User: The target is an anti-sigma factor antagonist from Chloroflexota: MIEVNVAQQGQVAVITVVGRVDSNTASEFDASLTGVIDKGTTQIVVDLSAVNYMSSAGLRVLVSALQKVQRVSGDVRLVQPTERVQEIIEMSGMDTIFQIFSTQVAATNSYTN
The starting design is an 88-residue minibinder: SLLKEFKKPMKKFAKSKGVDVSDEEELQEFFQNHFPENEEDLEEVEKKLGGLTKAEKILLRIMMLTGDVVSMDEEEFKDFMKRLKALQ

Here is the predicted structure of the unmutated complex.
Amino acid sequence: MIEVNVAQQGQVAVITVVGRVDSNTASEFDASLTGVIDKGTTQIVVDLSAVNYMSSAGLRVLVSALQKVQRVSGDVRLVQPTERVQEIIEMSGMDTIFQIFSTQVAATNSYTN
Amino acid sequence: SLLKEFKKPMKKFAKSKGVDVSDEEELQEFFQNHFPENEEDLEEVEKKLGGLTKAEKILLRIMMLTGDVVSMDEEEFKDFMKRLKALQ
């Protein structure tokens, strides 16, 4: 089960994900992110602090979204991955293409600074 | 097959931790809590594909590190590879 909340803060969409991102819920996560991008938002923050599990499908959603918005000078910035998710991020090299922050405020402010 | 080459380092790692690699359920459970220790084996497999972009290498490593590759069949692997290249 997954909960995806989208909050618009000016030009930045803050997407908070709660629960397990597995093969069944990754499509819902993808649809939420794609919906934000299709409406024209290119500055995205994804809060992972309440994600207790993320499958390869879920991680692929993040990379795909990044690729989409970078074509139009946007970005996807991440907030507080849990310990397991952070380990995969570091071992896979995702930390070389994503900016990762400890708070939503830091991540949203990074777009204005 | 190329898929079998990708499965080898993952099964080698699990076996080194005492996992029965013929028991698919035990393998999947193991990879929910463990990551491979040896990046050199992962890099060797990546070289067999050649010409990978940075994003492609990341996605490949995600598939291997999560253990998803262990349960893939050849058709799933072909689909993964098509999706990997479509991100270009």
């Amino acid at each position: 089960m997954i909960e995806v909340n989208v909050a618009q803060q000016g030009q930045v969409a803050v997407i908070t994900v709660v629960g397990r991102v597995d093969s069944n819920t990754a499509s819902e996560f993808d649809a939420s992110l794609t919906g934000v991008i299709d409406k024209g938002t290119t500055q995205i923050v994804v809060d992972l602090s309440a994600v207790n599990y993320m499958s390869s499908a879920g991680l692929r959603v993040l990379v795909s979204a990044l690729q989409k918005v970078q074509r139009v000078s946007g970005d996807v910035r991440l907030v507080q991955p849990t310990e397991r998710v952070q380990e995969i991020i570091e071992m896979s090299g995702m930390d070389t293409i994503f900016q990762i922050f400890s708070t939503q405020v830091a991540a949203t402010n990074s777009y204005t600074n | 097959s190329l898929l079998k080459e990708f499965k080898k380092p993952m099964k080698k790692f699990a076996k080194s931790k005492g996992v029965d690699v013929s028991d698919e359920e035990e393998l999947q459970e193991f990879f929910q809590n463990h990551f491979p220790e040896n990046e050199e084996d992962l890099e060797e497999v990546e070289k067999k594909l050649g010409g990978l972009t940075k994003a492609e290498k990341i996605l490949l490593r995600i598939m291997m590190l999560t253990g998803d590759v262990v349960s893939m069949d050849e058709e799933e692997f072909k689909d993964f590879m098509k999706r990997l290249k479509a991100l270009q």
How does it sit?

Advisor: Binder helix 4 lays Ile58, Leu59, Ile62 and Leu65 across a largely nonpolar patch including target Leu59, Val63, Met91, Ser92, Met94 and Ile97. Helix 2 meets the target around Arg84, and the tail reaches target Ser64 and Arg71. All structures and outcomes here come from computation, not from an assay.

User: Do the binder edits Ile58Ala, Leu59Tyr, Leu65Phe and Thr66Ile together strengthen predicted binding?

Advisor: The original residues cover that patch and target Ser56 and Arg60. Predicted binding weakens, with no reliable pose. Shrinking one side chain while enlarging three may spoil the fit.

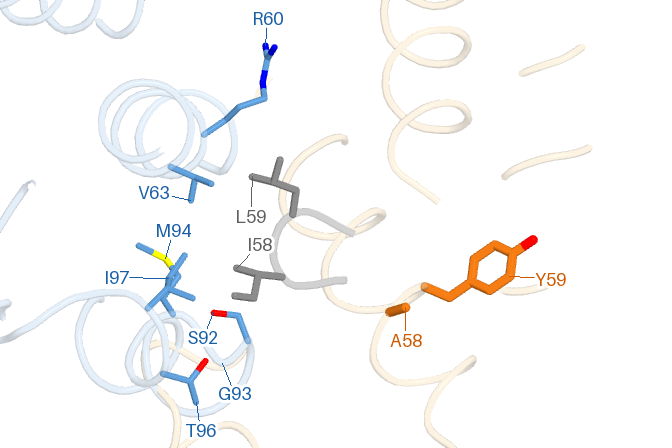
Ile58Ala and Leu59Tyr overlaid on the earlier pose near target Arg60, Val63 and Met94, with old side chains gray, new ones orange and target residues blue. Dashes in these pictures mark polar contacts in a single prediction; the text goes by what most predictions agree on, which may be fewer bonds.

User: Comment on whether Phe31Tyr, Lys54Leu, Asp68Lys and Leu87His are expected to favour binding.

Advisor: The first three positions hydrogen-bond to target Arg84, Thr96 and Ser56 respectively, and Leu87 touches target Ser64. The set is predicted to disfavour binding. Placement is uncertain, though lost side-chain hydrogen bonds could contribute.

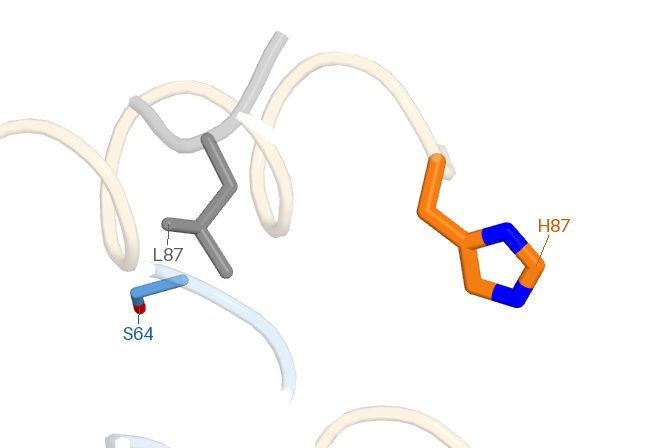
Leu87His overlaid on the earlier pose beside target Ser64.

User: Would Thr66Lys tighten or loosen the modelled grip?

Advisor: Thr66 rests against target Ser56. The edit is expected to loosen the grip. No dependable pose emerges; a long, charged side chain may be hard to accommodate here.

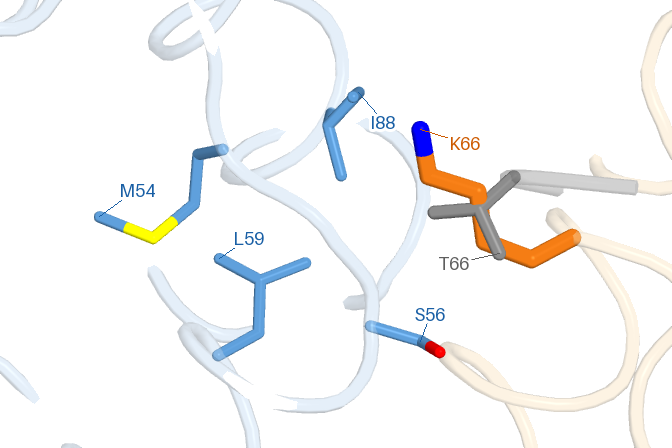
Thr66Lys with target Met54, Ser56, Leu59 and Ile88.

User: If Lys54Leu, Ala55Phe, Arg61Ala and Leu87Phe were the only differences, would predicted binding stay the same?

Advisor: Lys54 bonds to target Thr96, Ala55 grazes target Val63, and the other two touch target Ser92 and Ser64. No, modelled binding decreases. The pose is unresolved, and added nonpolar surface alone seems insufficient.

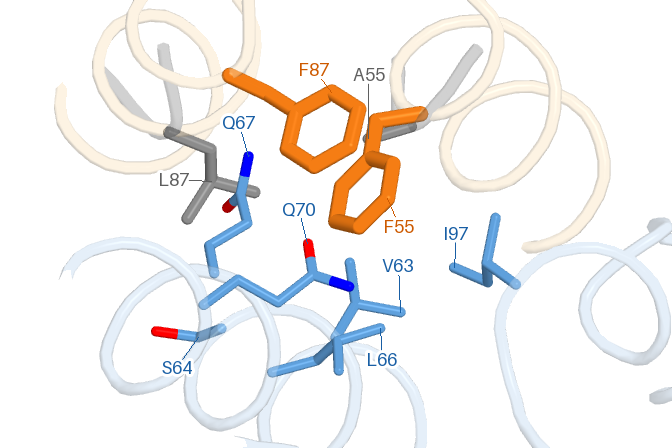
Ala55Phe and Leu87Phe with target Val63, Ser64 and Gln67.

User: Tell me whether Gln28Glu, Gln32Glu, Phe35Pro and Thr66Ser affect computed binding.

Advisor: Gln28 has no steady contact, Gln32 bonds to target Arg84, Phe35 covers target Ile88 and Met91, and Thr66 meets target Ser56. The edits seem to matter: predicted binding weakens. The contacts are uncertain, but proline may distort helix 2 while removing aromatic packing.

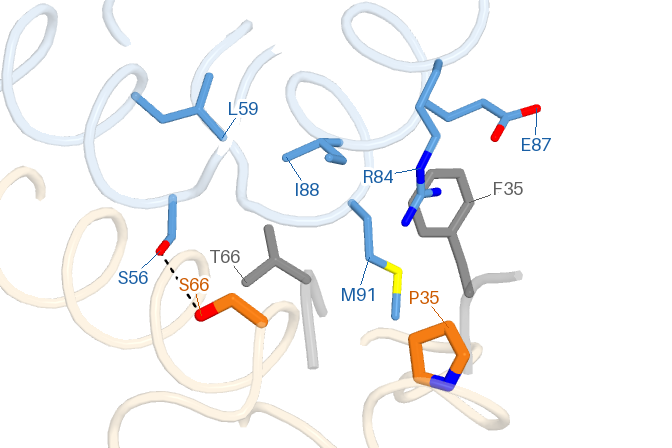
Phe35Pro and Thr66Ser with target Ser56, Ile88 and Met91.

User: Is the mutant with His34Asp, Leu59Phe, Ile62Ala and Leu65Gln a downgrade?

Advisor: His34 brushes target Arg84, while the others lie on the central patch. Yes, a large predicted downgrade, with no trustworthy pose. Alanine and glutamine plausibly strip nonpolar packing from helix 4.

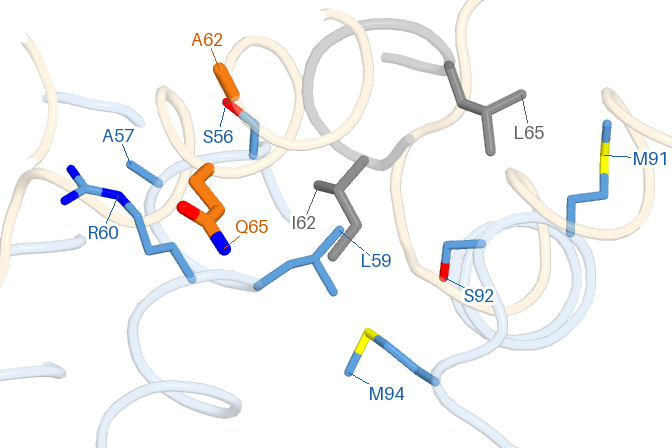
Ile62Ala and Leu65Gln overlaid on the earlier pose near target Leu59, Met91 and Met94.

User: Is Ile58Asn predicted to bind more strongly than the incumbent?

Advisor: Ile58 sits against target Ser92, Gly93, Met94 and Ile97. No, computed binding weakens. The binder cannot be placed reliably; a polar amide probably suits this greasy spot poorly.

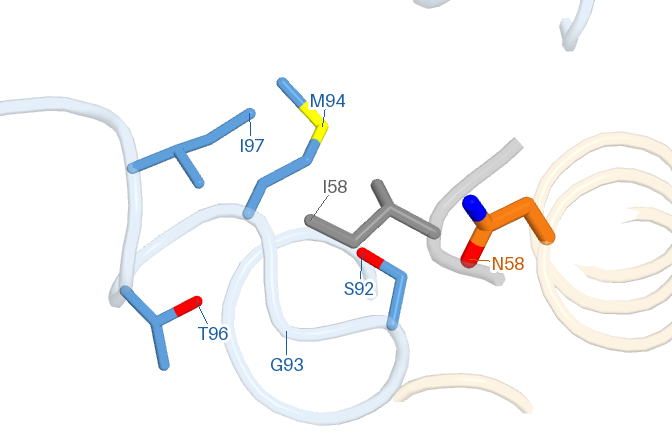
Ile58Asn overlaid on the earlier pose near target Met94 and Ile97.

User: Do Phe31Leu, Ala55Tyr, Ile58Leu and Arg61Glu favour or disfavour modelled binding?

Advisor: In order, the originals lie by target Arg84, Val63, Met94 and Ser92. The set strongly disfavours predicted binding and leaves the pose unclear. Charge reversal at binder position 61 is one suspect, but it is not isolated.

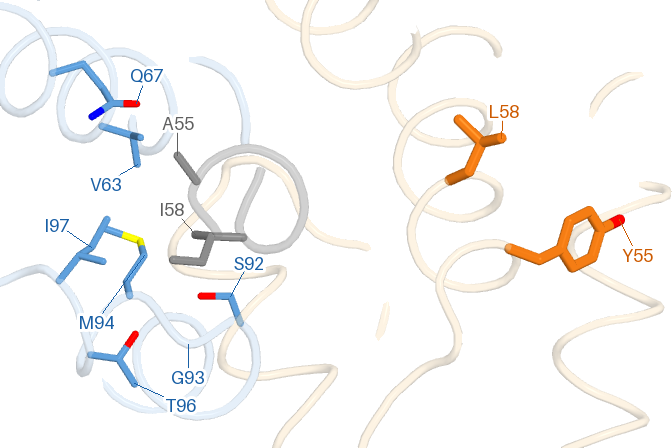
Ile58Leu and Ala55Tyr overlaid on the earlier pose near target Val63, Gln67 and Met94.

User: Would Arg61His tighten or loosen the predicted hold?

Advisor: Arg61 leans on target Ser92. The modelled hold loosens greatly. No firm pose results; perhaps a short, rigid ring cannot replace arginine's flexible reach.

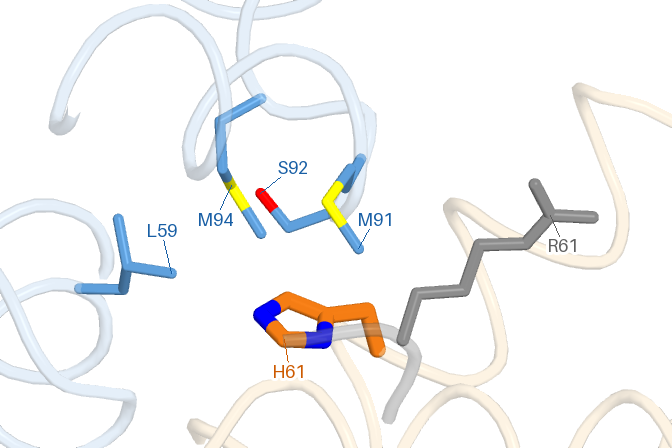
Arg61His with target Met91, Ser92 and Met94.

User: With only Phe31His, Leu65Arg, Arg83Lys and Leu87Glu changed, would computed binding remain the same?

Advisor: Phe31 bonds to target Arg84, Leu65 covers target Met91 and Ser92, Arg83 lacks a steady partner, and Leu87 meets target Ser64. No, binding is predicted to decrease. Placement is doubtful, but putting a charge against the target's methionine may be costly.

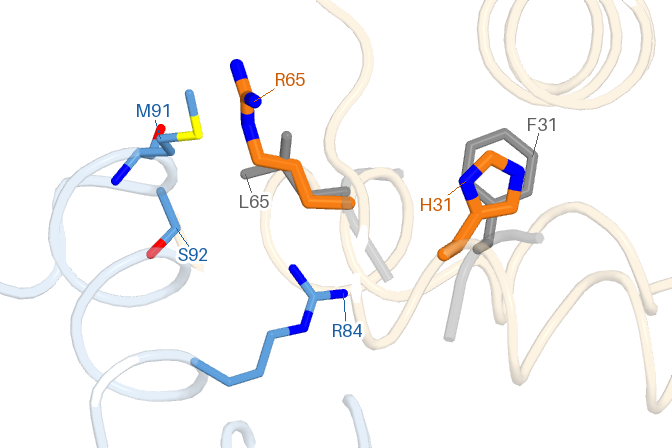
Leu65Arg and Phe31His with target Arg84, Met91 and Ser92.

User: Tell me whether Ile58Tyr, Leu65Glu, Asp68His and Gln88Tyr alter predicted binding.

Advisor: The first two positions pack into the central patch, and the others hydrogen-bond to target Ser56 and Arg71. The edits do seem to alter it: computed binding weakens sharply, without a credible pose. Bulk and charge on the nonpolar face of helix 4 could both hurt.

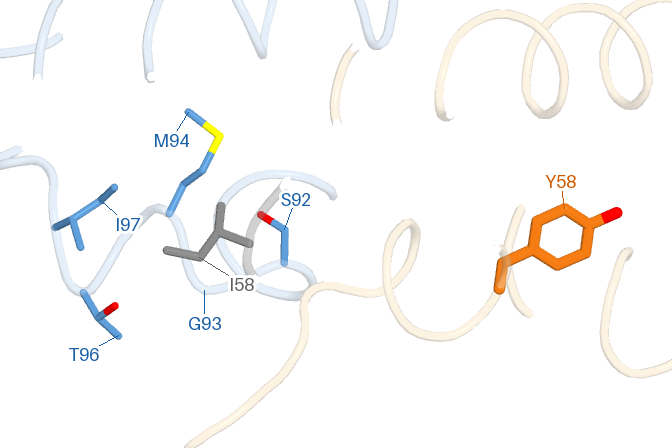
Ile58Tyr overlaid on the earlier pose near target Gly93, Met94 and Ile97.

User: Should Phe31Leu alone be considered a downgrade?

Advisor: Phe31 makes a backbone hydrogen bond with target Arg84. No, it is essentially a lateral move in the prediction, so the incumbent stays. Leucine only grazes that arginine, suggesting the ring and the bond are dispensable.

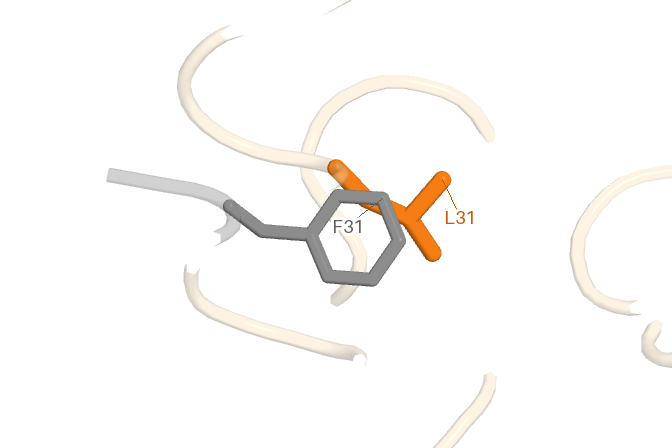
Phe31Leu, with no target residue near enough to draw.

User: Does Leu87Ser strengthen modelled binding?

Advisor: Leu87 touches target Ser64. No, predicted binding roughly matches the incumbent's, and the edit is not kept. Serine just brushes target Gln67, so this leucine apparently contributes little in the present pose.

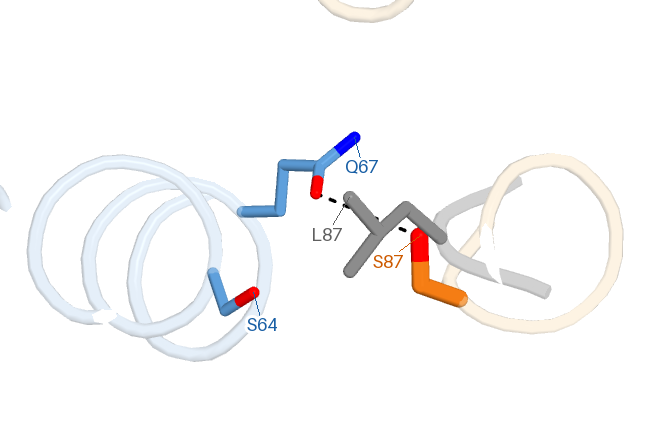
Leu87Ser with target Ser64 and Gln67.

User: Comment on whether Asn33Lys, Arg61Pro, Asp68Ser and Leu87Ser are predicted to favour binding.

Advisor: Asn33 skims target Arg84, and the others contact target Ser92, Ser56 and Ser64 respectively. The edits heavily disfavour modelled binding, and no pose is convincing. Leu87Ser is tolerated alone; proline disrupting helix 4 is a plausible, unproven cause.

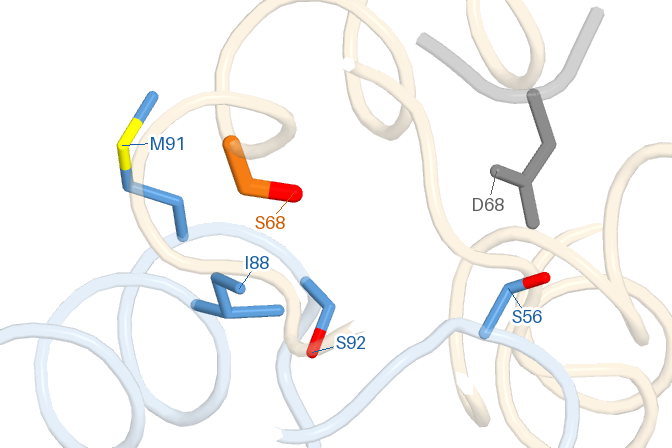
Asp68Ser overlaid on the earlier pose near target Ser56 and Ile88.

User: Would Arg61Ser be expected to tighten or loosen the grip?

Advisor: This again replaces the arginine lying on target Ser92. The grip is predicted to loosen, and the contacts are unresolved. As with histidine, lost reach may matter, though the smaller serine costs less.

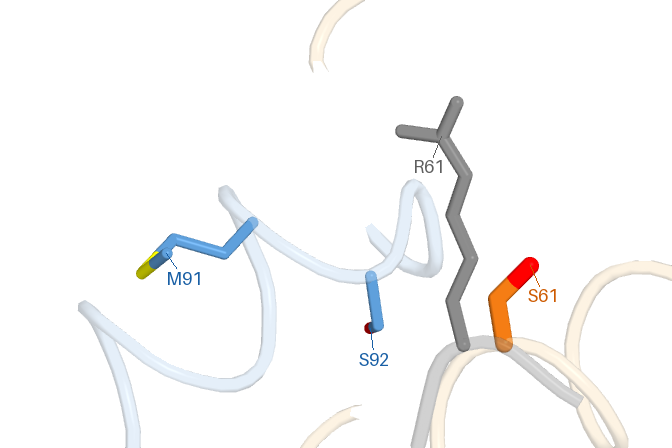
Arg61Ser with target Met91 and Ser92.

User: If Ile62Leu were the only difference, would predicted binding remain the same?

Advisor: Ile62 contacts target Ser56, Leu59, Ser92 and Met94. Yes, expected binding is about the same, and the starting design remains the incumbent. Leucine keeps all but target Ser56, so similar size and greasiness seem sufficient.

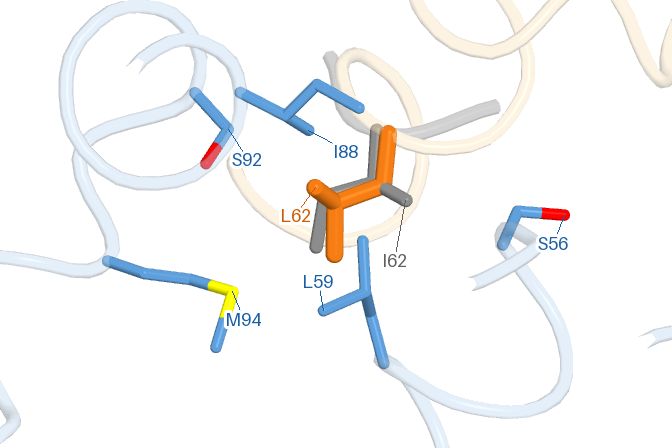
Ile62Leu with target Ser56, Leu59, Ser92 and Met94.

User: Tell me whether Ile58Met affects modelled binding.

Advisor: Ile58 touches target Ser92, Gly93, Met94 and Ile97. The edit seems to matter: predicted binding improves greatly, and this mutant becomes the incumbent. Methionine lies against target Met94 and Ile97, and the pose shifts. Binder Leu42 gains target Met91, while Leu65 gains target Ile88 and a backbone hydrogen bond with target Arg84. Binder Gln32 and Phe35 lose their hold on that arginine. A flexible, unbranched nonpolar chain may let helix 4 settle more favourably.

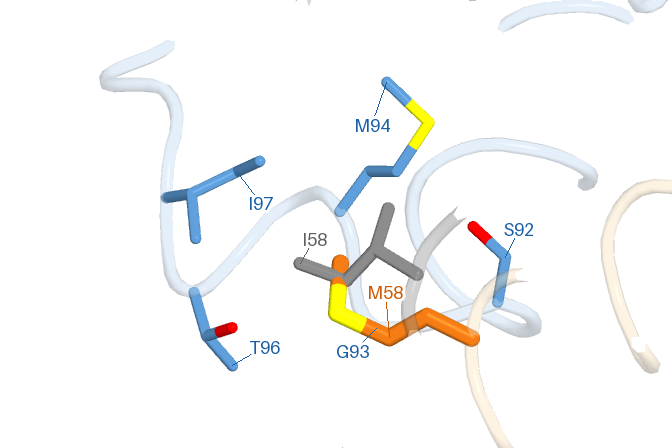
Ile58Met with target Ser92, Gly93, Met94 and Ile97.

User: Is the mutant with Pro36Glu, Met58Ile, Asp68Ser and Arg83Asp a downgrade from this incumbent?

Advisor: Pro36 grazes target Arg84, and Met58 touches target Met94 and Ile97. Asp68 hydrogen-bonds to target Ser56, and Arg83 now does so to target Ser64 and Gln67. No, it is a predicted upgrade, and all four edits carry forward, including the return to isoleucine.

Asp83 forms a salt bridge with target Arg60 and bonds to target Gln67. Replacing a positive charge with a negative one near that arginine plausibly helps, though no mutant isolates it. The other edited sites do not explain the gain: Glu36 sits by the like-charged target Glu87, Ile58 touches target Gly93, and Ser68 hardly reaches target Ser56. Elsewhere, binder Gln32 and Lys54 regain bonds to target Arg84 and Thr96, and Leu87 reaches target Ile97.

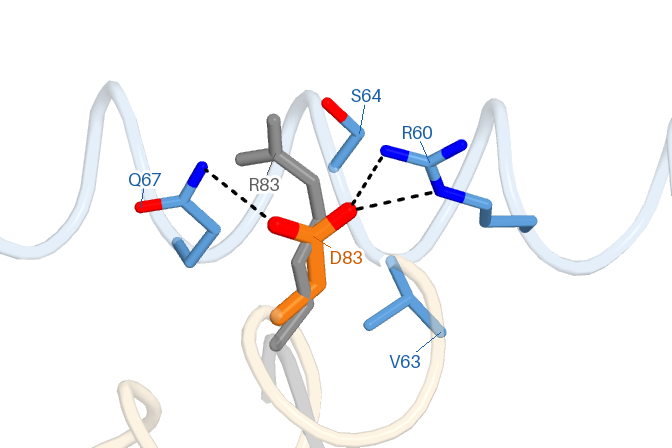
Arg83Asp with target Arg60, Val63, Ser64 and Gln67.

User: Do Lys54Ile, Asp79Glu, Leu84Ala and Leu87Pro strengthen computed binding?

Advisor: Lys54 bonds to target Thr96, Asp79 forms a salt bridge with target Arg60, Leu84 meets target Val63, and Leu87 lies against target Leu66, Gln67 and Ile97. No, predicted binding weakens greatly, so the incumbent stays.

Ile54 and Ala84 make only glancing contact, Pro87 makes nothing steady, and Glu79 trades the salt bridge for a backbone hydrogen bond. The pose shifts, giving Ile58 more packing but pulling binder Gln32 and Leu42 off their partners. The losses along helix 5 and the tail probably contribute.

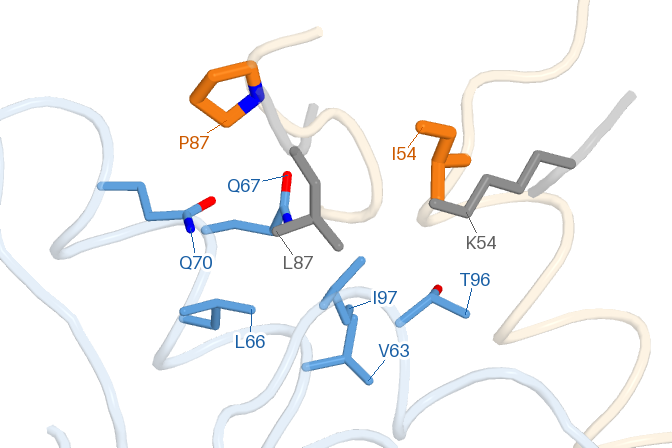
Leu87Pro and Lys54Ile with target Leu66, Gln67, Thr96 and Ile97.

User: Which design is best overall, and what does this target want?

Advisor: The best design is: SLLKEFKKPMKKFAKSKGVDVSDEEELQEFFQNHFEENEEDLEEVEKKLGGLTKAEKILLRIMMLTGSVVSMDEEEFKDFMKDLKALQ

It differs from the start by Pro36Glu, Asp68Ser and Arg83Asp. Its predicted binding is far better, and its interface is confidently modelled.

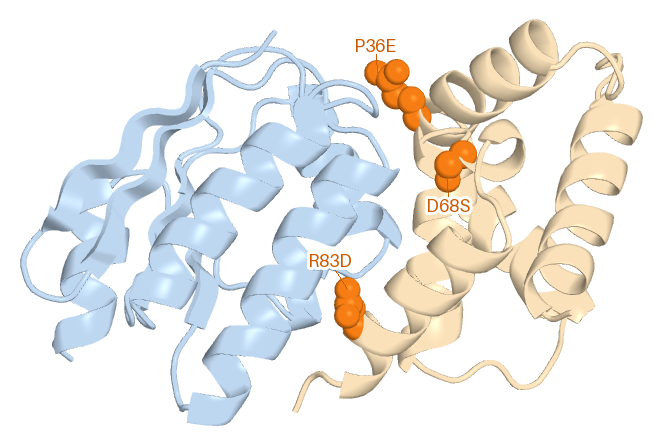
The whole final complex, with the target pale blue, the binder pale orange and side chains that differ from the start as orange spheres.

The predictions favour a nonpolar face on binder helix 4, set against target Leu59, Ile88 and the stretch from Met91 to Met94. That means isoleucine or methionine at 58, isoleucine or leucine at 62, and leucine at 65. Methionine wins at 58 in the starting background but is untested in the final one. Alongside these, they favour Thr66 and a long Arg61, which in the final design hydrogen-bonds to the backbone of target Met91.

On helix 5, the favoured design pairs acidic Asp79 and Asp83 with target Arg60. Nonpolar Phe80 and Leu84 cover target Val63, and binder Leu87, dispensable at first, reaches target Leu66 and Ile97. Binder Gln32 and Lys54 add hydrogen bonds. These roles rest on modelled contacts and grouped edits, so they are less certain.

The predictions argue against asparagine at 58, histidine or serine at 61, and lysine at 66. More tentatively, they disfavour polar or charged residues at 65 and new prolines at the interface.